The target is a MarR-type helix-turn-helix domain-containing protein from Bacilli: MDLRKLSQLLYQIKIISQEGTALFEKKTGFSLTRYELLMFLSEHGECLQSQIQLEMKIDNAAISRHLKILEEKGYVIRKRNPENNREVFVLLSEKATKELAQCEKDHQNSNNSLCLSLSEKELIELTRLLDKLYQNTDE

The starting binder is a nanobody (VHH) of 117 residues: EVQLVESGGGLVQPGGSLTLSCAASGFTFSKYIMAWYRQAPGKKRELVAYINVRGTINYMKSVKGRFTISRDNAKNSVYLQMNSLRAEDTAVYYCAAKLNWWGLQYWGQGTLVTVSS

Backbone model:
């Protein structure tokens, strides 16, 4: 693959990401990153802030900003580890659990408002190819 | 093709122990987050434990202190040592693998653990 074809592919991914993120927020009311933070907590339960940062690959300043916004909205609870003041535990609030469930219900009722115009088979294959592309960026 | 094959399930009395194993193939094992999930009858599948590529571990609250997850990158295998088993631990246990939080998650077929007198 020559450089021009590679650059066209990367530019296409960039534009799709920008427009998809904006559409997600418009339709759901959540920024994509903050939605994913809430879903991480929903699945994993109480976690260290540093663990969330590591697993989601969000820089330290950005994770603190996102969690502050979520805390101000009542979606997460942060508490310091009494045995290590540098550690902050984060957990999902009951308010967030209910609103995430409602958000999923609203998505199902709105019938394909966030659909990528791909079949389920195509979505699985696209995700596999994106994982393959991601592995190469570590080299 | 990605394959995850669980083994080590069975019938055990309360207070007993089991070790679950998961042999993986079809991907670069050392780059993947490995996890155990379980699903009891009538309940949704829940995360039990995970171990990331750097060896960082997380456990669900009800199993912390009783279960130990470990990985052996040389054998492409992940393990779940389950001690002090309780009736509520009865479930089908699934091995899972993903490259990142946001990536595609692969599943094994599951292994049944029954804790009963």
């Amino acid at each position: 693959m020559d450089l021009r074809k590679l650059s066209q592919l990367l530019y296409q991914i960039k534009i799709i990401s920008q427009e998809g993120t904006a559409l997600f927020e418009k339709k759901t009311g959540f920024s994509l990153t903050r939605y994913e933070l809430l879903m991480f907590l929903s699945e994993h339960g109480e976690c260290l802030q540093s663990q969330i940062q590591l697993e989601m690959k969000i820089d330290n300043a950005a994770i603190s900003r996102h969690l502050k916004i979520l805390e101000e909205k009542g979606y997460v609870i942060r508490k310091r580890n009494p045995e290590n003041n540098r550690e902050v535990f984060v957990l999902l609030s009951e308010k967030a659990t209910k609103e995430l469930a409602q958000c999923e219900k609203d998505h199902q009722n709105s019938n394909n408002s966030l659909c990528l115009s791909l079949s389920e088979k195509e979505l699985i294959e696209l995700t596999r190819l994106l994982d393959k592309l991601y592995q190469n960026t570590d080299e | 093709e990605v394959q995850l094959v669980e083994s080590g399930g069975g019938l055990v009395q309360p207070g007993g122990s089991l070790t679950l194993s998961c042999a993986a193939s079809g991907f670069t094992f050392s780059k993947y987050i490995m996890a155990w999930y379980r699903q009891a009858p009538g309940k949704k599948r829940e995360l039990v434990a995970y171990i990331n590529v750097r060896g960082t571990i997380n456990y669900m609250k009800s199993v912390k202190g009783r279960f130990t997850i470990s990985r052996d990158n040389a054998k492409n295998s992940v393990y779940l040592q389950m001690n002090s088993l309780r009736a509520e631990d009865t479930a089908v246990y699934y091995c899972a693998a993903k490259l990142n939080w946001w990536g595609l998650q692969y599943w094994g077929q599951g292994t049944l653990v029954t804790v009963s007198s």

The site is mostly helical. One stretch of the target, from E36 to K57, mixes glutamates and other polar residues with the hydrophobic M39, F40, L54 and M56. A second, near the C-terminus, presents I124, T127, D131, Y134 and Q135. Numbering is sequential along each chain and follows no antibody scheme.

All structures and outcomes here are computational estimates, not measurements. Each variant is built from and compared with the working design, the best one so far.

## Variant 1: W102Y and L104F

Both mutations lie in the binder's CDR3. W102 rests against target M56, K57 and Y134, while L104 meets target T127 and hydrogen-bonds to D131 through its backbone.

Once W102Y and L104F are introduced, the nanobody becomes a weaker predicted binder, so the starting design stays. The model cannot place this variant reliably, and neither mutation can be blamed alone.

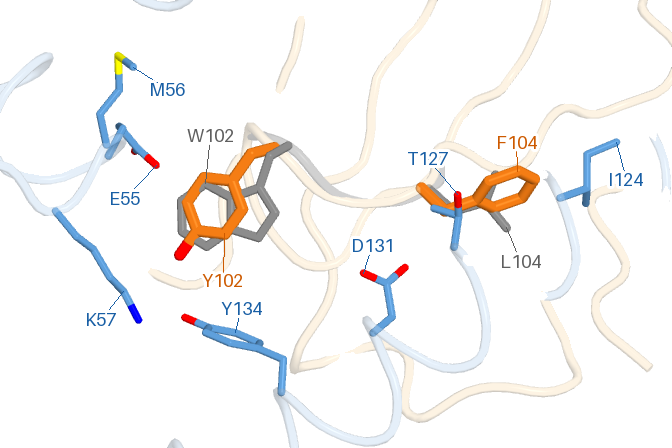
W102Y and L104F near target M56, K57, T127, D131 and Y134, with old side chains gray, new ones orange and target residues blue. In every panel, a dashed line is a polar contact in that particular model; only those that persist from model to model count as bonds in the text.

## Variant 2: L104V

L104V shortens the binder leucine that sits against target T127 and D131.

This variant is predicted to bind far more loosely and is dropped. No reliable bound structure emerges. Valine is also hydrophobic but branches closer to the backbone, so leucine's reach and shape probably matter here.

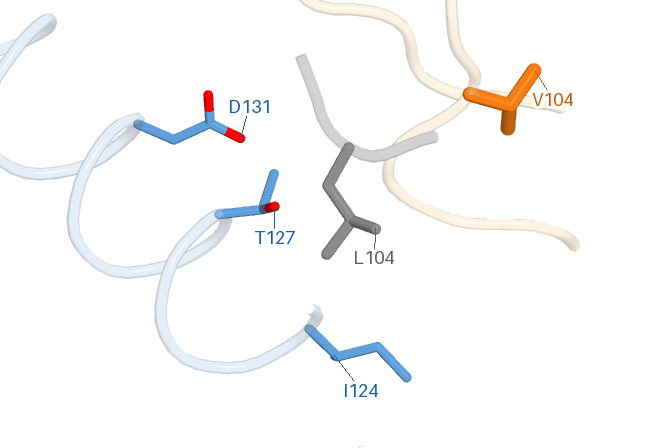
L104V laid onto the working design's pose, beside target I124, T127 and D131.

## Variant 3: K98R and W102F

In CDR3, K98R replaces a lysine that only grazes target E43. W102F shrinks the ring lying against target M56, K57 and Y134.

For this binder, the pair helps predicted binding, and both mutations enter the working design. R98 forms a salt bridge with target E43, and F102 keeps the contact with target K57. Binder Y50 and W101 gain hydrogen bonds to target E55, though W101 loses target E36 and M39. Arginine's broad charged group suits a carboxylate and may explain the gain, but its effect is not isolated.

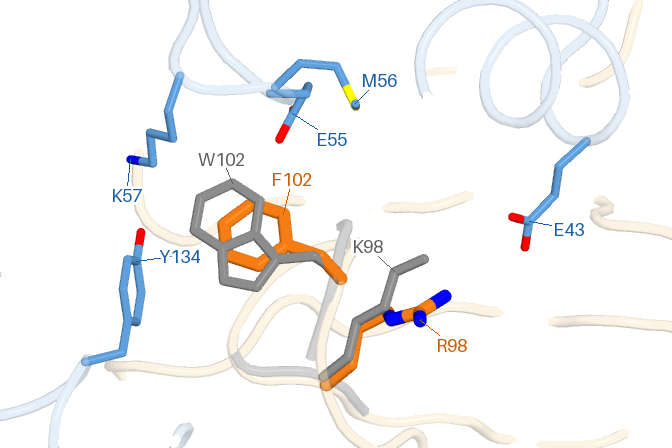
K98R and W102F with target E43, E55, M56, K57 and Y134.

## Variant 4: T56I and G103S

T56I alters a CDR2 threonine that now just brushes target L54. G103S adds a side chain to a CDR3 glycine in faint contact with target T127 and D131.

Under these mutations, computed binding is better, and both are carried forward. I56 settles against target L54, S103 only skims target D131, and binder F102 picks up target E36. Pairing isoleucine with leucine is a plausible hydrophobic gain, although serine may also help by making the loop less flexible.

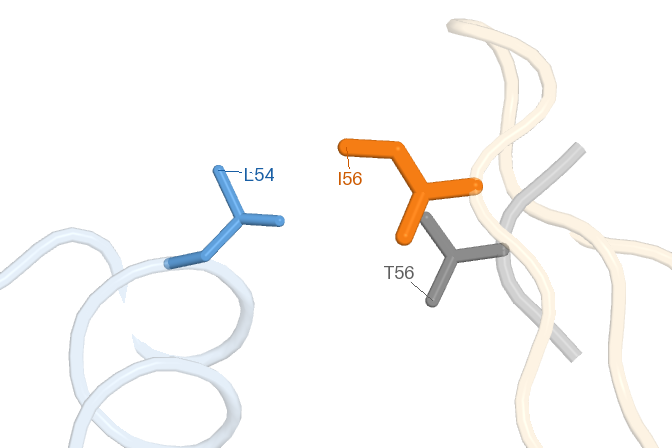
T56I beside target L54.

## Variant 5: N100S

N100S trims a CDR3 asparagine that leans on target Y134.

The model says N100S weakens the interface, so asparagine stays. Serine still meets Y134, and the changes appear elsewhere: binder I56 loses target L54, and binder W101 trades target E55 for E36, M39 and E43. The cost may be indirect, arising from how the loop sits.

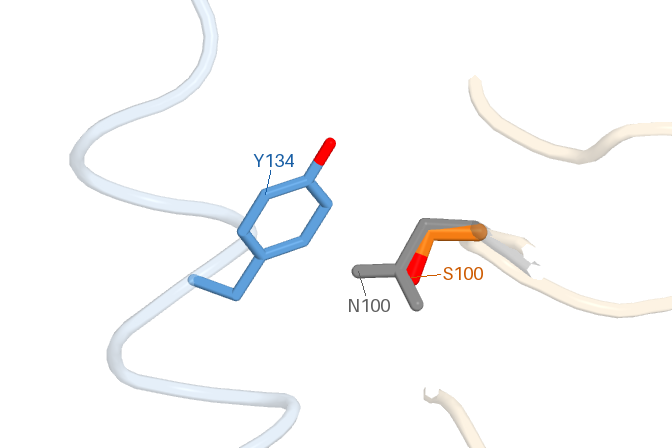
N100S beside target Y134.

## Variant 6: I33Y and N100H

I33Y enlarges a CDR1 residue that hardly reaches target E55. N100H places a ring where asparagine meets target Y134.

With both introduced, the nanobody is expected to be a weaker binder, and neither is kept. Y33 lies against target E55 and hydrogen-bonds to it, while H100 retains target Y134. However, binder I56, N58 and L99 lose their respective contacts with target L54, Q51 and Y134. These losses may outweigh the new hydrogen bond.

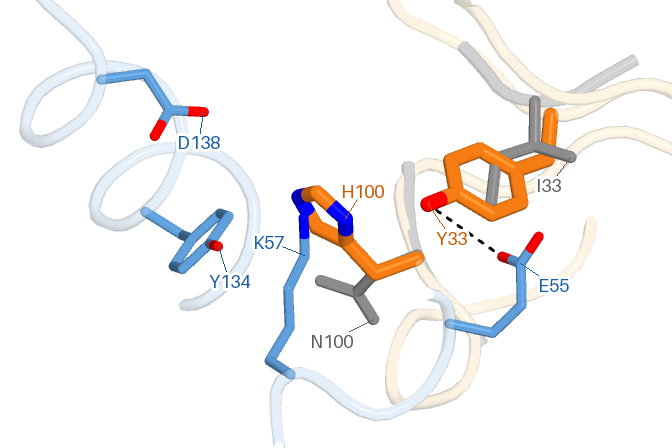
I33Y and N100H with target E55, K57, Y134 and D138.

## Variant 7: Y50L and L104A

Y50L replaces a CDR2 tyrosine that lies against target H44 and E55 and hydrogen-bonds to Q51 and E55. L104A cuts back the leucine at target T127 and D131.

The modelled variant binds much more loosely and is set aside. The nanobody shifts on the target, L50 keeps only target H44, and A104 has no lasting contact. Leucine cannot supply tyrosine's hydrogen bonds, and alanine lacks leucine's reach, so both mutations could contribute.

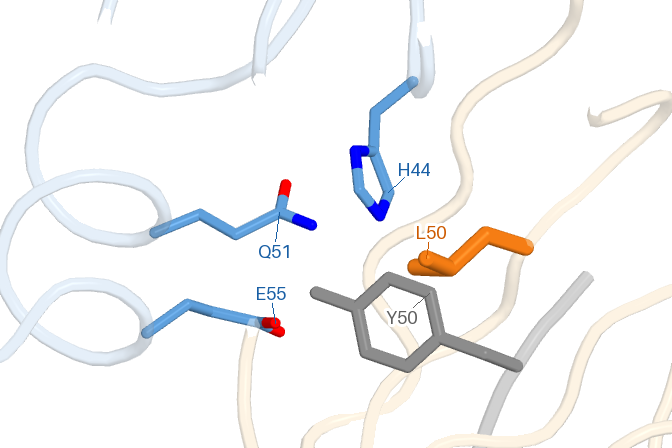
Y50L with target H44, Q51 and E55.

## Variant 8: N52G and L99Y

N52G removes a CDR2 side chain at a position hydrogen-bonded to target E55. L99Y enlarges a CDR3 leucine nestled against target D131, Y134 and Q135.

Together they greatly hinder predicted binding, and the working design stands. Y99 keeps target Y134 and Q135 and adds a hydrogen bond to D138. G52 makes no stable contact, and binder Y50 also lets go of target E55. The lost hold on that glutamate is a likely cause.

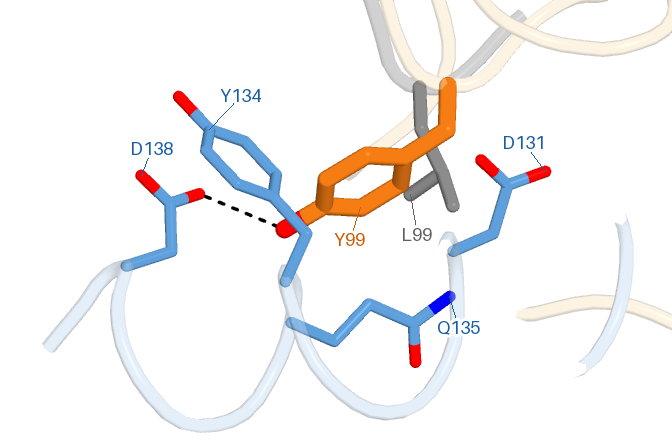
L99Y with target D131, Y134, Q135 and D138.

## Variant 9: Y32Q and N52Y

Y32Q changes a CDR1 tyrosine now only lightly touching target Q135. N52Y puts a bulky ring in place of the asparagine bonded to target E55.

Under this pair, computed binding is far worse, and both are discarded. Q32 has no persistent partner. Y52 presses against target E55 without the hydrogen bond, and binder Y50 loses its packing there. This again suggests that position 52 suits a compact polar group, though Y32Q may share the cost.

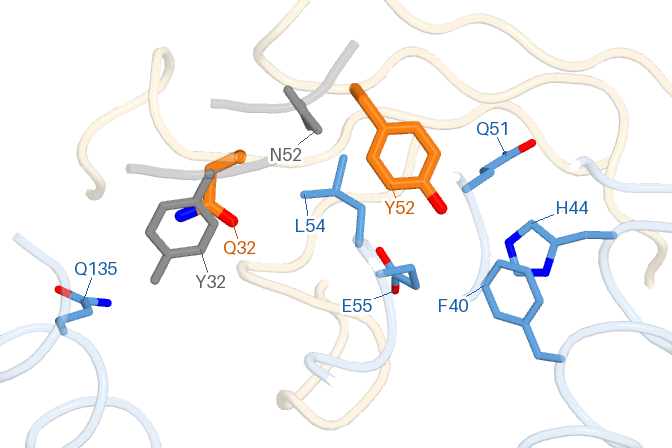
Y32Q and N52Y with target residues including Q51, L54, E55 and Q135.

## Variant 10: L99W

L99W brings the largest side chain to the position facing target D131, Y134 and Q135.

According to the model, it sharply weakens the interface, so leucine remains. Of those target partners W99 keeps only Y134, and binder N58 loses target Q51. The broad, rigid indole probably fits this surface less well than leucine does.

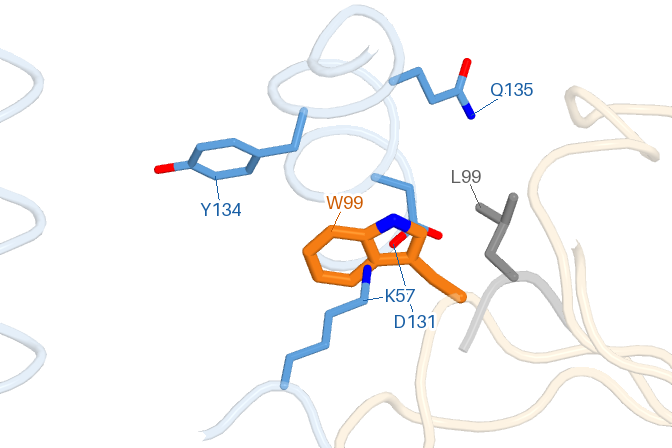
L99W with target K57, D131, Y134 and Q135.

## Variant 11: L99Y and N100I

L99Y now comes with N100I. The original leucine contacts target D131, Y134 and Q135, and the asparagine contacts Y134.

Once both are in place, the nanobody is predicted to be neither a tighter nor a weaker binder, and the working design is unchanged. Y99 again hydrogen-bonds to target D138, and I100 spans target E55, K57 and Y134. Losses elsewhere, including binder W101's hydrogen bond to target E55, may offset these gains. Tyrosine is tolerated here, which points toward N52G as the problem in variant 8, unless N100I is compensating.

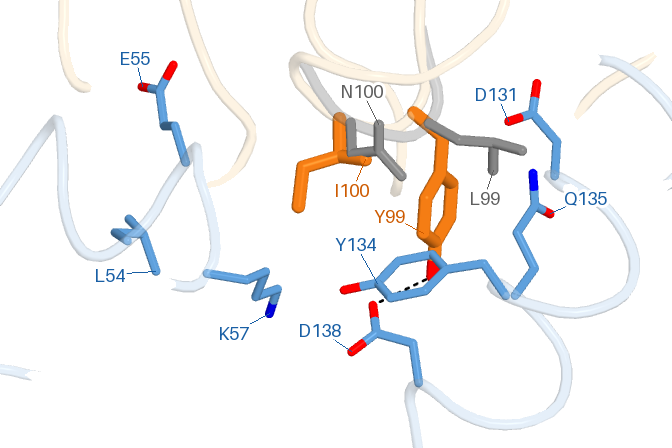
L99Y and N100I with target residues including E55, K57, Y134, Q135 and D138.

## Variant 12: I33D

I33D puts an aspartate in CDR1, where isoleucine makes only marginal contact with target E55.

This variant is predicted to bind more tightly and becomes the working design. D33 lies close to target E55, and like charges should repel, so the direct contact does not explain the gain. Elsewhere, binder L47 gains target E43, binder R54 gains target L54, and binder I56 moves to target Q51, which loses its hydrogen bond from binder Y50. The benefit may come from this rearrangement.

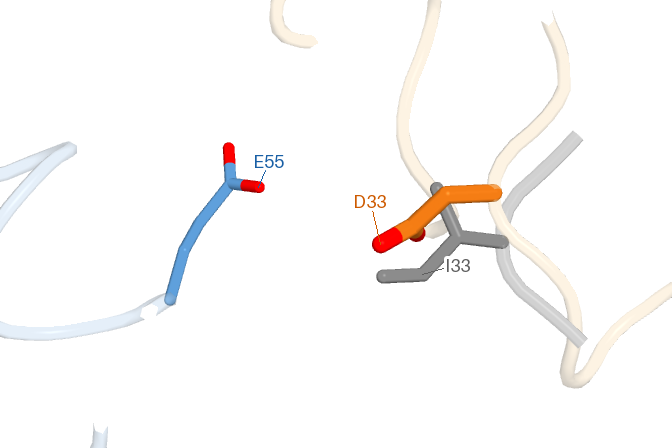
I33D beside target E55.

## Variant 13: K31Y and W101K

K31Y replaces a CDR1 lysine that now forms a salt bridge with target E139. W101K replaces the CDR3 tryptophan that covers target M39 and F40 and hydrogen-bonds to E36.

For this binder, the pair severely hinders modelled binding and is rejected. No trustworthy placement is found. Lysine is probably a poor substitute for an indole on a hydrophobic patch, even with glutamates nearby, and removing the charge at position 31 may add to the loss.

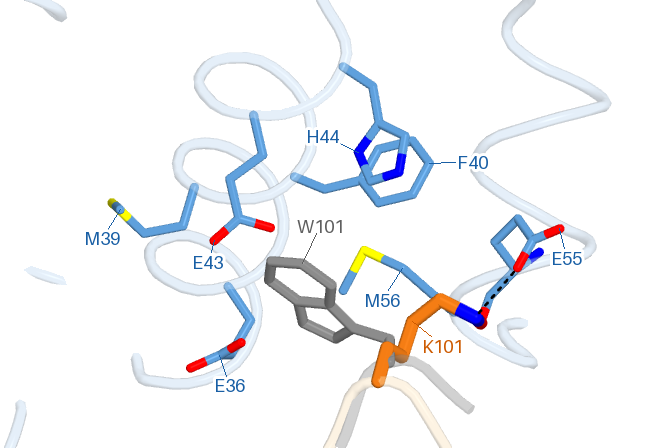
W101K with target residues including E36, M39, F40 and E43.

## Variant 14: L99S

L99S puts a small polar residue in place of the leucine, which now rests mainly on target Q135.

Under L99S, predicted binding is much worse, and leucine is retained. Serine scarcely reaches target D131 and Q135. Binder N58 and R98 lose hydrogen bonds to target H44, and binder L104 loses its backbone bond to target D131. Bulk at position 99 therefore seems to support contacts beyond its own.

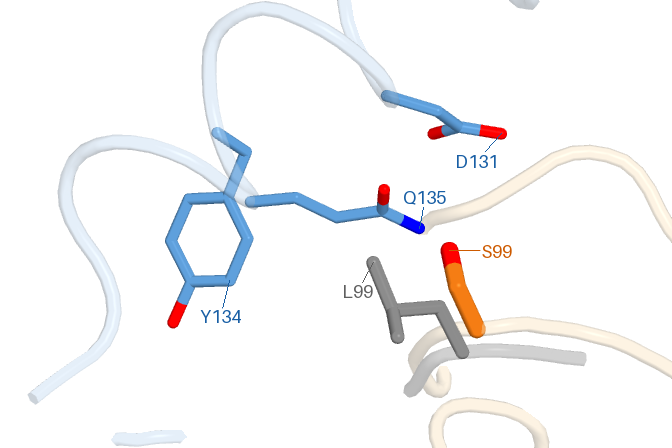
L99S with target D131, Y134 and Q135.

## Variant 15: L99S and F102V

L99S, facing target Q135, is combined with F102V, which removes the ring lying against target K57 and Y134.

The model says the pair greatly weakens the interface, and neither is adopted. The bound structure is too uncertain to interpret. L99S is already costly alone, so valine's own effect remains unknown, beyond its failure to rescue the variant.

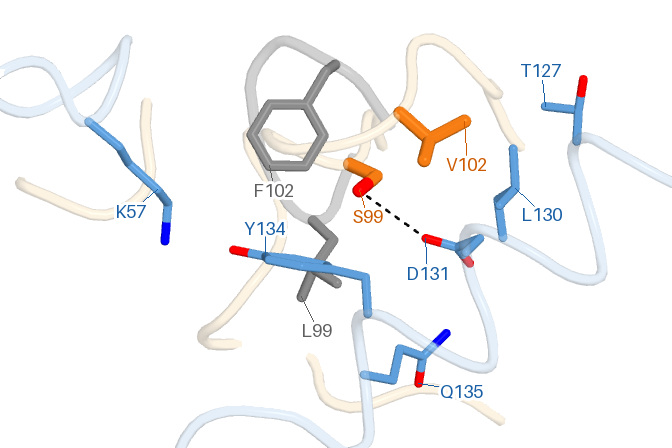
L99S and F102V with target residues including K57, D131, Y134 and Q135.

## Variant 16: N58Q and L104Y

N58Q lengthens a CDR2 asparagine hydrogen-bonded to target H44 and Q51. L104Y enlarges the leucine that now touches target I124 and T127 and bonds through its backbone to D131.

With these introduced, the nanobody becomes a weaker predicted binder, so both are left out. Q58 keeps its partners and adds hydrogen bonds to the backbone of target H44 and E46. Y104 preserves leucine's contacts. The contacts do not explain the decline, a reminder that extra hydrogen bonds need not improve a design.

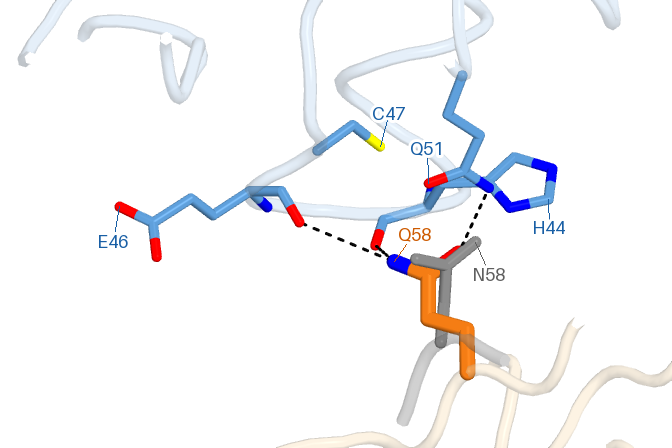
N58Q with target H44, E46, C47 and Q51.

## Variant 17: L99H and W101K

L99H changes the leucine against target Q135, and W101K changes the tryptophan at target E36, M39 and F40.

This variant is computed to bind far more loosely and is not kept. It has no dependable bound structure. Making both hydrophobic CDR3 residues more polar probably removes important packing, although their separate effects are unresolved.

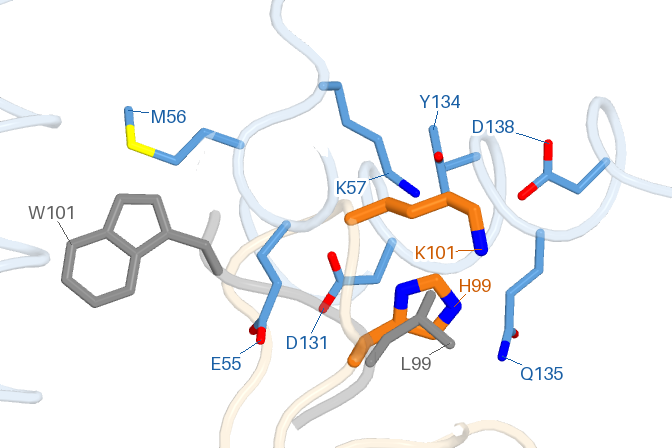
L99H and W101K laid onto the working design's pose, near target E55, M56, K57, Y134 and Q135.

## What the target favors

The best design overall is variant 12, carrying I33D, T56I, K98R, W102F and G103S. It is predicted to bind far better than the start, with a confidently modelled interface.

Its sequence is: EVQLVESGGGLVQPGGSLTLSCAASGFTFSKYDMAWYRQAPGKKRELVAYINVRGIINYMKSVKGRFTISRDNAKNSVYLQMNSLRAEDTAVYYCAARLNWFSLQYWGQGTLVTVSS

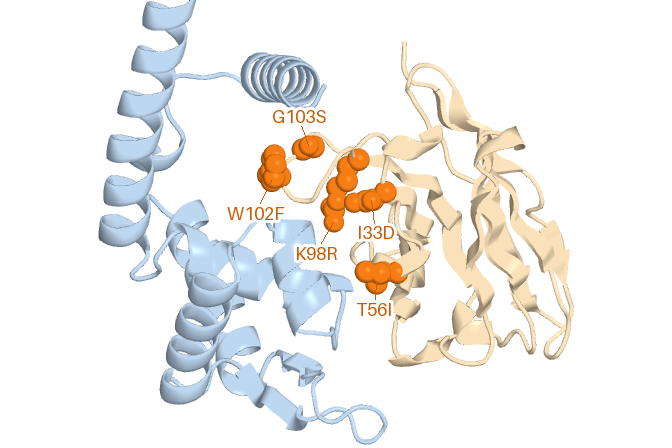
The whole final complex, with the target pale blue, the binder pale orange and side chains that differ from the start as orange spheres.

The predictions favor a CDR3 with well-fitted hydrophobic side chains: tryptophan at 101 over target M39 and F40, phenylalanine at 102 against target K57 and Y134, leucine at 99 on target Q135, and leucine at 104 on target I124 and T127. The leucines have the clearest evidence, since L99S, L99W and L104V each cause a large predicted loss alone. Tyrosine at 99 is tolerated alongside N100I.

Around this packing, the predictions favor polar partners for the target's glutamates: binder R98 for E43, and binder Y50 and N52 for E55. The preferred design also has binder N58 bonded to target H44 and Q51, binder I56 against Q51, binder S103 bonded to target D131, and binder K31 paired with target E139. These preferences rest on paired mutations and are less certain. Single mutations favor aspartate over isoleucine at binder position 33 and asparagine over serine at 100, probably for indirect reasons.

The predictions argue against shrinking the binder's leucines at 99 and 104, putting tryptophan at 99, exchanging W101 for lysine, or stripping the hydrogen-bonding groups that face target E55.